Researcher: The target is a flagellar hook basal-body protein from Planctomycetota, possibly a single domain of it: MIPGLYSAATAIDASTRRHEVAAENLANIQMPGYRRKMVANTTFETMFPSRQPTSNNTMSSELLGTATMQPRYDFQQGHLEDTGNPLNFALQGDGFFTIKGPDGPLYTRNGSFYVDTNRQLVTIDMLPVMGPGGPIVVPDTISTEKIEVSADGRLLANNEEFGEFSIVKFADNNVLAAVGSSLFVAPSDVAPQAGTAMVQQGQLELANTSSIDEMLTLIECSRHLDAAQKALQTIAESVQKRIGLR

The starting design is a 92-residue minibinder: SPLRLDEDMVKDPEQRAFIEQLLRFLRELVKREELTAKDVATVVMEFIRIAKKRFPDFNPEPVIITFEGVRYRVVELPDGSFLVKVERLDGQ

Computed backbone of the complex, before any changes:
């Protein structure tokens, strides 16, 4: 292997991955509850296992089968924005709302909810928002503008509780995998714990991305890709000249 | 001069608001960093890609952006590459 060719090829792969992550984060800057996607360092370690002094790692085949690698997300609290919408909710502190998914529970920090024709509280994707006893239903006699929530997630109207958010947390959020832009799924062998996050009505949690930092990443990746591609072009021309000299 | 989106390039108010939000962040970056015309074009090309993913009916005729006396005309081609034309407005 020509060392410059190998080095240029790995730089292209690294820069492409960083670029894709930055673009995805920028695409979701308006998504309430979006958690920033991170580039995993294990991609480089897996691609160069012979550079590790003691590696019992078979990750190079797992890297080549990238469908088995789990991306990582930053679950740091984002800023809360006042919207004035009584069906917007934000969590202060560690935790998630529970949503009924087609294949089991889903978890989100996106508290932008709606009331459907069956008076169920739902997400924009029409997935039911869950309480401990099942999907939350708003009684027909209650105007949605009159809904109130206690800090511990109990839903009230006229001082009478009609529902409660199922707010959960995980010992290690890194076990969660993204489903779409703001929803997460836990492995079937991981049970959530009762959450202690406080509910803020009339607010939404913003994406926790730094748009300026992501744009700087796009620029850096473009510069690195240009340099790596020029290096590959020079090497390819040198190889062709050697072959053609025959 | 400030970075701005030329009028009539994006007709849908929601799509325009999304692009203007991204341009607002780029304007802040320009205040902090010395960016080349290529750097600005790079970010604008990615804004177009992001908008196309966010809005399936986003179909910009040339996106025209003016920044510091330079006009950028940017179109993403069907193969995912970009056609970018750069014109200096005051002959610098």
């Amino acid at each position: 292997m020509i060392p410059g060719l190998y080095s240029a090829a790995t730089a292209i792969d690294a820069s492409t991955r960083r670029h894709e992550v930055a673009a995805e984060n920028l695409a979701n800057i308006q998504m309430p509850g979006y958690r920033r996607k991170m580039v995993a360092n294990t991609t480089f370690e897996t691609m160069f296992p012979s550079r590790q002094p003691t590696s019992n790692n078979t990750m190079s085949s797992e890297l080549l089968g990238t469908a088995t690698m789990q991306p990582r997300y930053d679950f740091q609290q984002g800023h809360l924005e006042d919207t004035g919408n009584p069906l917007n909710f934000a969590l202060q502190g560690d935790g998630f709302f529970t949503i009924k998914g087609p294949d089991g529970p889903l978890y989100t920090r996106n508290g932008s909810f709606y009331v459907d024709t069956n008076r169920q509280l739902v997400t924009i994707d029409m997935l039911p928002v869950m309480g401990p006893g099942g999907p939350i239903v708003v009684p027909d006699t209650i105007s949605t503008e009159k809904i109130e929530v206690s800090a511990d997630g109990r839903l009230l109207a006229n001082n009478e509780e009609f529902g409660e958010f199922s707010i959960v947390k995980f010992a290690d959020n890194n076990v969660l995998a993204a489903v779409g832009s703001s929803l997460f799924v836990a492995p079937s062998d991981v049970a959530p714990q009762a959450g202690t996050a406080m509910v803020q009505q009339g607010q939404l949690e913003l994406a926790n991305t730094s748009s300026i930092d992501e744009m700087l990443t796009l620029i850096e990746c473009s510069r690195h890709l240009d340099a790596a591609q020029k290096a590959l072009q020079t090497i390819a021309e040198s190889v062709q000249k050697r072959i053609g000299l025959r | 001069s400030p970075l701005r989106l030329d009028e009539d390039m994006v007709k849908d108010p929601e799509q325009r608001a999304f692009i203007e939000q991204l341009l607002r962040f780029l304007r802040e970056l320009v205040k902090r960093e010395e960016l080349t015309a290529k750097d600005v074009a790079t970010v604008v090309m990615e804004f177009i890609r992001i908008a196309k993913k966010r809005f399936p009916d986003f179909n910009p005729e040339p996106v025209i952006i003016t920044f510091e006396g330079v006009r950028y005309r940017v179109v993403e081609l069907p193969d995912g590459s970009f056609l970018v034309k750069v014109e200096r407005l005051d002959g610098q």

How does it sit?

Modeller: All structures and binding effects here are computed predictions, not experimental findings. The binder's first two helices cover a hydrophobic stretch of target helix. Binder Phe25, Leu26, Val43 and Phe47 surround target Met215, while binder Leu29 meets target Ile212 and Leu216. Binder Lys38 and Asp39 form salt bridges with target Asp226 and Arg223, respectively, and binder Gln21 and Glu46 hydrogen-bond to target Gln30 and His19.

Researcher: Characterise the binding outcome of L22Y/E46V.

Modeller: Greatly improved predicted binding, so this becomes the baseline. Binder Leu22 only grazes the target, whereas Tyr22 rests against target Leu26 and Ile29 and hydrogen-bonds to the backbone of Leu26 and Ala27, which a leucine side chain cannot do. Binder Val46 gives up the bond to target His19 and meets Ala23. Binder Arg32 also reaches target Ile212, while binder Phe18 leaves target Gln30. Neither mutation can be credited alone.

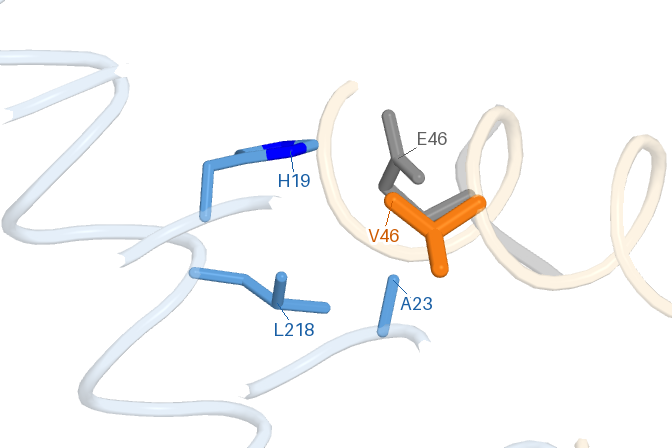
E46V, with the old side chain gray, the new one orange, and target His19, Ala23 and Leu218 blue. Throughout, dashed lines are the polar contacts of just the one model drawn; the text goes by what most predictions agree on, which may be fewer bonds.

Researcher: Briefly: E33F/V43L and binding?

Modeller: Predicted to impair it severely. In the baseline, binder loop residue Glu33 lies against target Leu216, and binder Val43 against target Met215 and Ile219. The variant has no reliable placement, so its contacts are unknown. Leucine may crowd the centre of the interface, but either mutation could be responsible.

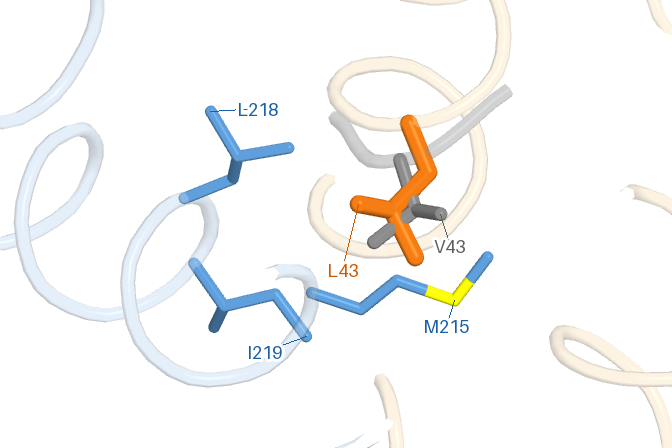
V43L beside target Met215, Leu218 and Ile219.

Researcher: Is it correct to say that F47I outperforms the baseline in binding the target?

Modeller: No, predicted performance is on par, and Phe47 stays. The smaller isoleucine in the binder's second helix nearly loses touch with target Met215, which binder Tyr22 now contacts, perhaps compensating. The tyrosine's bond to target Ala27 disappears, as does binder Arg32's contact with target Ile212.

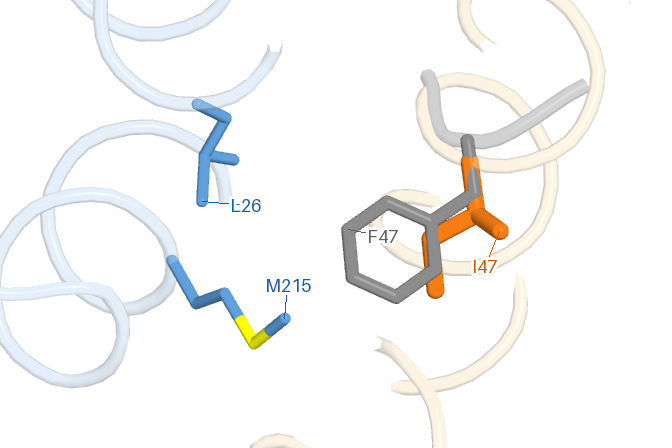
F47I with target Leu26 and Met215.

Researcher: Is L29W an improvement over the baseline?

Modeller: No, it's a large step backward in predicted binding. Leu29, on the binder's first helix, nestles among target Ile212, Met215 and Leu216. With tryptophan, no dependable bound arrangement emerges. I infer that the site suits a moderate aliphatic side chain and lacks room for a broad ring.

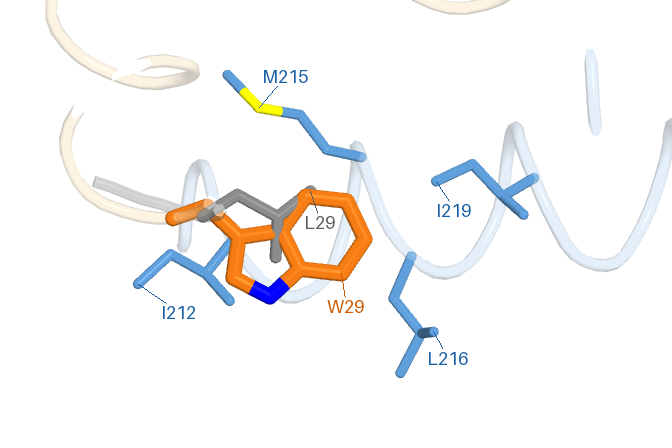
L29W among target Ile212, Met215, Leu216 and Ile219.

Researcher: Would Y22E/D39E bind better or worse than the baseline?

Modeller: Far worse, by prediction. Binder Glu22 hydrogen-bonds to target Gln30 but loses tyrosine's packing and backbone bonds, and the first helix sheds further contacts with target Ile29 and Ile212. Binder Glu39 keeps the salt bridge to target Arg223, and binder Glu34 and Phe47 gain contacts. That points toward the missing tyrosine, though this round doesn't separate the mutations.

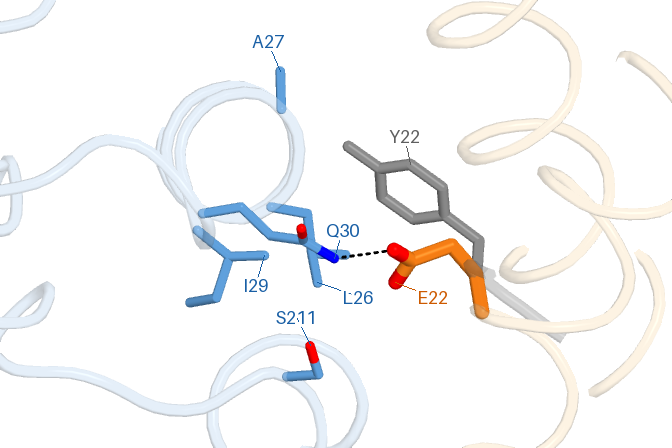
Y22E near target Leu26, Ala27, Ile29, Gln30 and Ser211.

Researcher: Can D39M be regarded as beneficial for engagement of the target?

Modeller: No, it is predicted to be highly detrimental. Binder Asp39 touches target Ile219 and pairs with Arg223, while the methionine variant cannot be placed with confidence. Methionine offers hydrophobic surface but no charge, which suggests that the salt bridge matters.

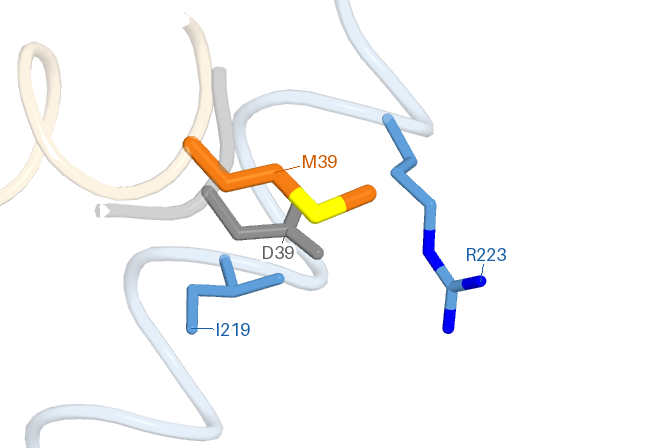
D39M beside target Ile219 and Arg223.

Researcher: How would you characterise the binding outcome of R32W?

Modeller: Strongly impaired binding, as modelled. Binder Arg32 leans on target Ile212, whereas tryptophan finds no lasting contact. A flexible arginine may lay its aliphatic stem where a rigid ring cannot settle, so a hydrophobic neighbour is no guarantee that an aromatic will help.

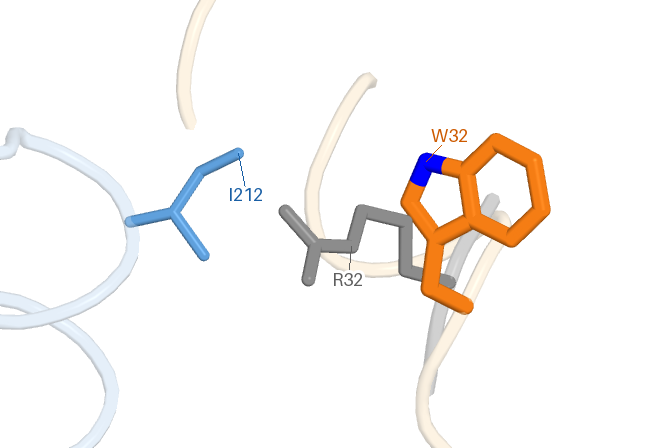
R32W next to target Ile212.

Researcher: Briefly: V46S and binding?

Modeller: It improves predicted binding and joins L22Y in the baseline. Binder Val46 sits against target Ala23 and Leu218, which serine only brushes. The contacts don't explain the gain, although a smaller side chain might let the surrounding surfaces fit more comfortably.

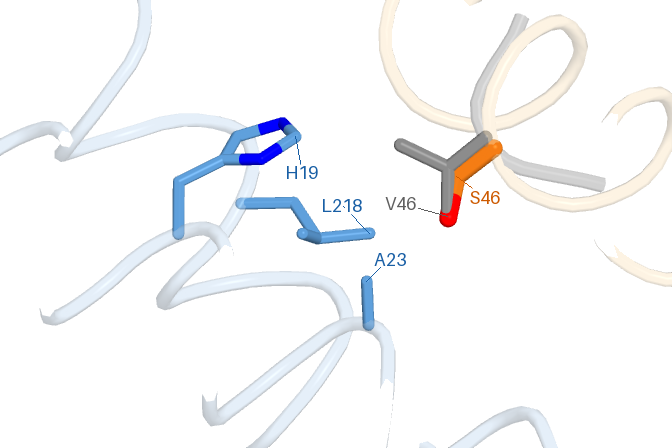
V46S with target His19, Ala23 and Leu218.

Researcher: Is it fair to say that E33D/D39P outperforms this baseline?

Modeller: No, it is predicted to underperform badly, and its position on the target is uncertain. Binder Glu33, which contacts target Leu216, is shortened, and binder Asp39 can no longer pair with target Arg223 once replaced. Proline may also distort the second helix, but these possible costs can't be told apart.

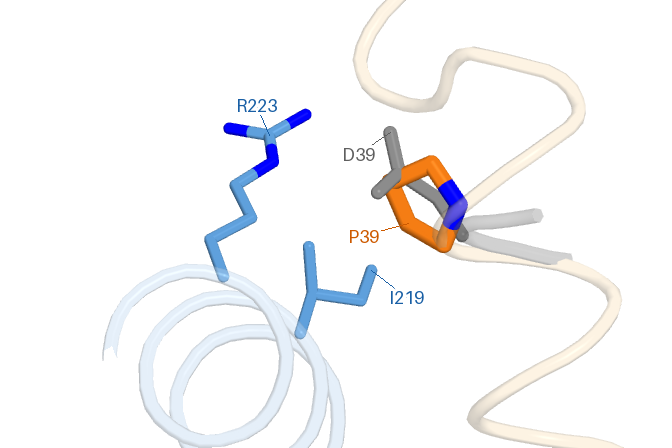
D39P near target Ile219 and Arg223, with the variant laid onto the earlier design's pose.

Researcher: Is S81T an improvement for binding the target?

Modeller: No, the prediction is a step backward. Neither serine nor threonine at this binder loop position keeps steady contact with the target, so the contacts offer no explanation. Threonine's branching could alter the loop's shape, but that is conjecture.

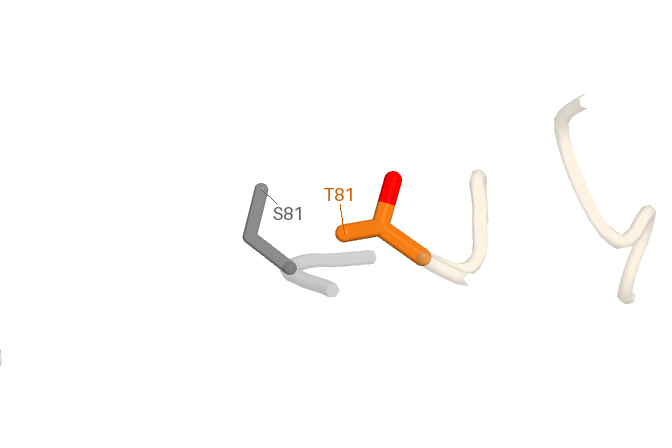
S81T, with the old binder laid onto the new pose and no target residue close enough to draw.

Researcher: Would F25W/D39W bind better or worse than the baseline?

Modeller: Much worse, as computed. Binder Trp25 retains phenylalanine's contacts with target Ile29, Ser211 and Met215. Binder Trp39 lies against target Ile219, Ser222 and Arg223 but forms no salt bridge, and binder Tyr22 loses its bond to target Ala27. Added packing may be a poor substitute for the charge pair, though bulk at position 25 could hurt too.

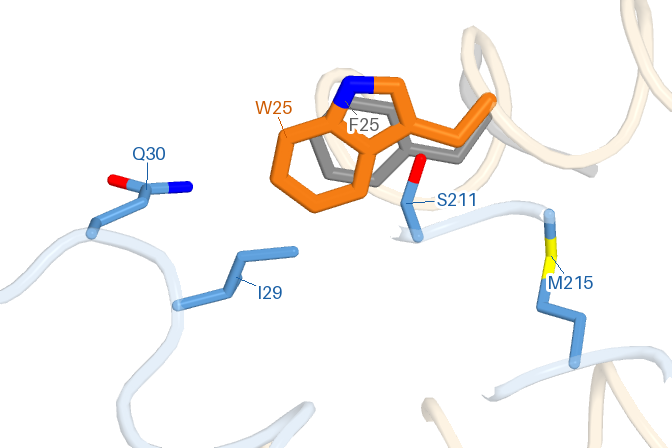
F25W among target Ile29, Gln30, Ser211 and Met215.

Researcher: Can S46F be regarded as beneficial?

Modeller: No, it is detrimental to modelled binding. Binder Phe46 presses against target Ala23, Leu26 and Leu218, where serine makes little contact. However, target Leu26 loses its backbone bond with binder Tyr22 and its contact with binder Ile50, while picking up binder Phe47. The ring seems to disturb its neighbours, consistent with serine also beating valine here.

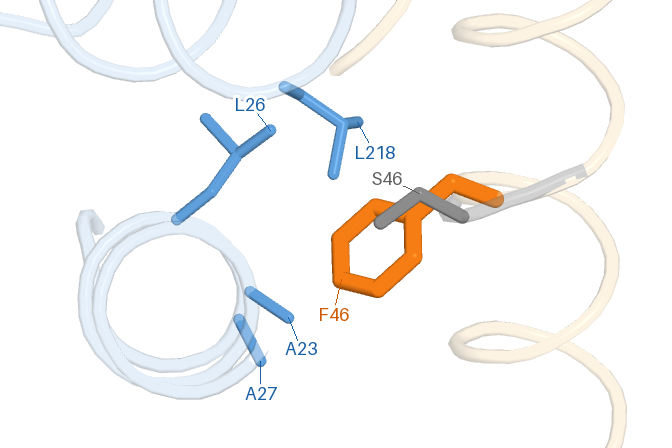
S46F beside target Ala23, Leu26, Ala27 and Leu218.

Researcher: Characterise the binding outcome of K38E/D39G.

Modeller: Sharply impaired predicted binding, with no trustworthy pose. Binder Lys38 and Asp39 normally pair with target Asp226 and Arg223. Glutamate would put like charges face to face, while glycine removes the arginine's partner and may loosen the helix. Either could contribute.

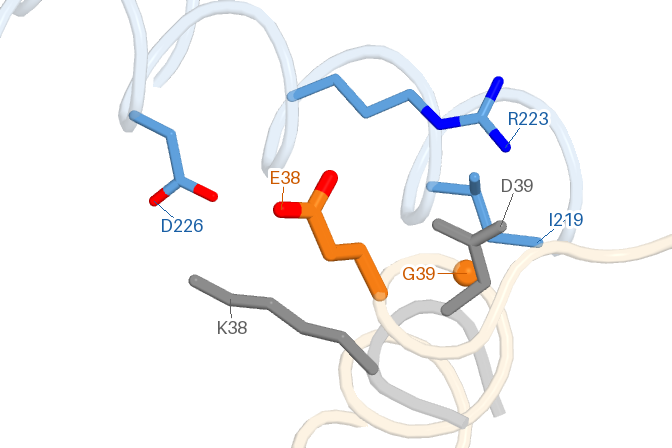
K38E/D39G near target Ile219, Arg223 and Asp226, with the variant laid onto the earlier design's pose.

Researcher: In short, what does L29F/R49Y do to binding?

Modeller: It is expected to impair it greatly. Binder Leu29 contacts target Met215 and Leu216 in this baseline, while binder Arg49 merely skims target His19. The variant yields no convincing complex. An aromatic at position 29 is the likelier problem, given L29W, but the tyrosine isn't ruled out.

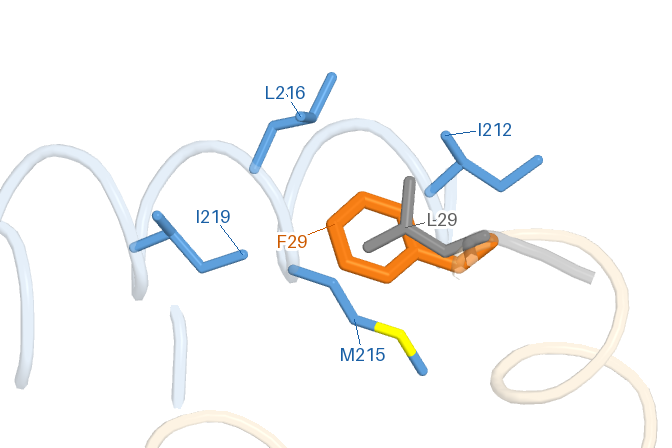
L29F among target Ile212, Met215, Leu216 and Ile219.

Researcher: Does F47I/F82P outperform the baseline?

Modeller: Yes, it outperforms it in predicted binding, and both mutations are kept. Binder Phe82 has no stable target contact, but Pro82 sets this loop against target His19 and Leu225, and binder Leu83 gains target Ser222 and Leu225. Binder Ile47 again recedes from target Met215 as binder Tyr22 meets it. The tyrosine's bond to target Ala27 goes, along with binder Phe25's contact with target Ile29. Since F47I alone is neutral on an earlier baseline, the loop is the probable source of the gain, perhaps because proline restricts its shape.

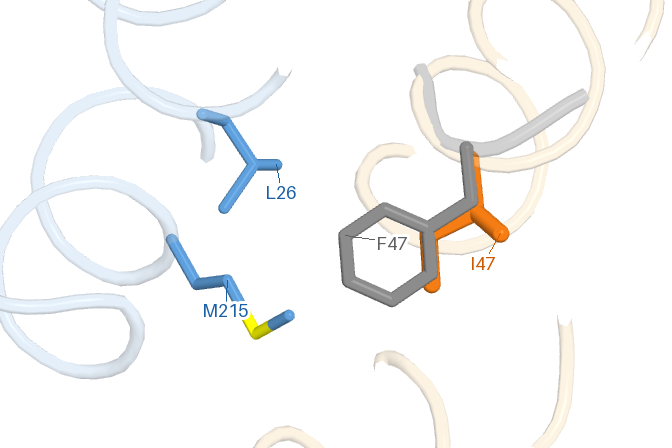
F47I beside target Leu26 and Met215.

Researcher: Is Q21S/R49H an improvement over that baseline?

Modeller: No, it's on par in predicted binding, so neither mutation is carried forward. Binder Ser21 hydrogen-bonds to target Gln30 just as glutamine does, and binder His49 loses only arginine's faint touch on target His19. Both positions appear to tolerate these changes.

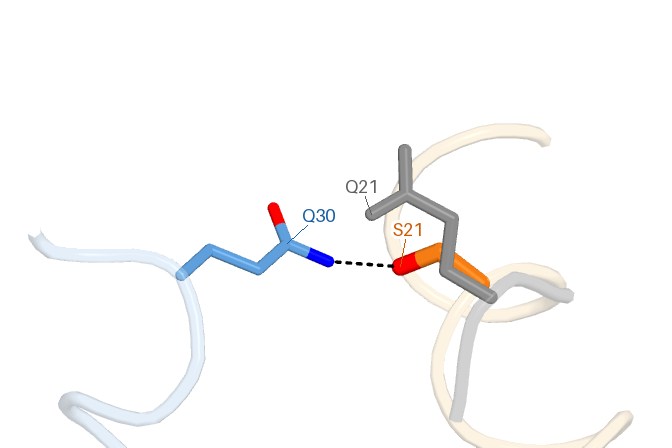
Q21S next to target Gln30.

Researcher: Which design ranks best overall?

Modeller: The one carrying L22Y/E46S/F47I/F82P, with a confidently modelled interface and far better predicted binding than the start: SPLRLDEDMVKDPEQRAFIEQYLRFLRELVKREELTAKDVATVVMSIIRIAKKRFPDFNPEPVIITFEGVRYRVVELPDGSPLVKVERLDGQ

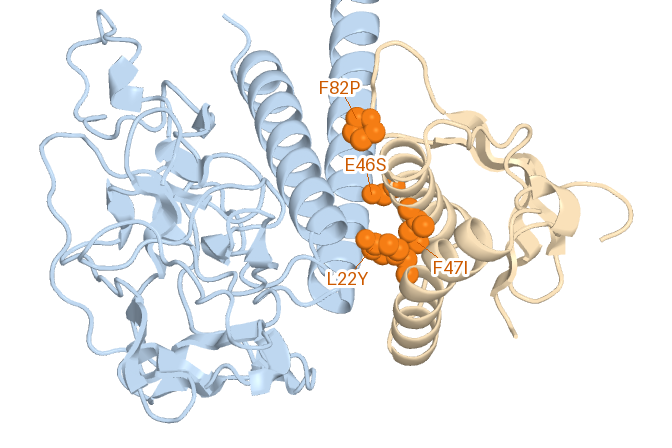
The whole final complex, with the target pale blue, the binder pale orange, and side chains that differ from the start as orange spheres.

Researcher: What does this target want from a binder?

Modeller: The predictions favor a closely fitted hydrophobic centre, with binder Phe25, Leu26, Leu29, Leu35 and Val43 covering target Ile212, Met215, Leu216 and Ile219. Beside it, they favor tyrosine at binder position 22, combining ring packing with a hydrogen bond to the backbone of target Leu26. Complementary charges flank the centre: binder Lys38 for target Asp226 and, with more direct support, binder Asp39 for target Arg223.

They also favor a small serine at binder position 46 and, probably, a Pro82 and Leu83 loop reaching target Leu225. Binder position 47 accepts phenylalanine or isoleucine, and position 21 accepts glutamine or serine as a hydrogen-bond partner.

On the binder, they argue against aromatic bulk at positions 29, 32 and 46, removing the charge at 39, and threonine at 81. Filling more space is favored only where the existing packing and polar pairings can accommodate it.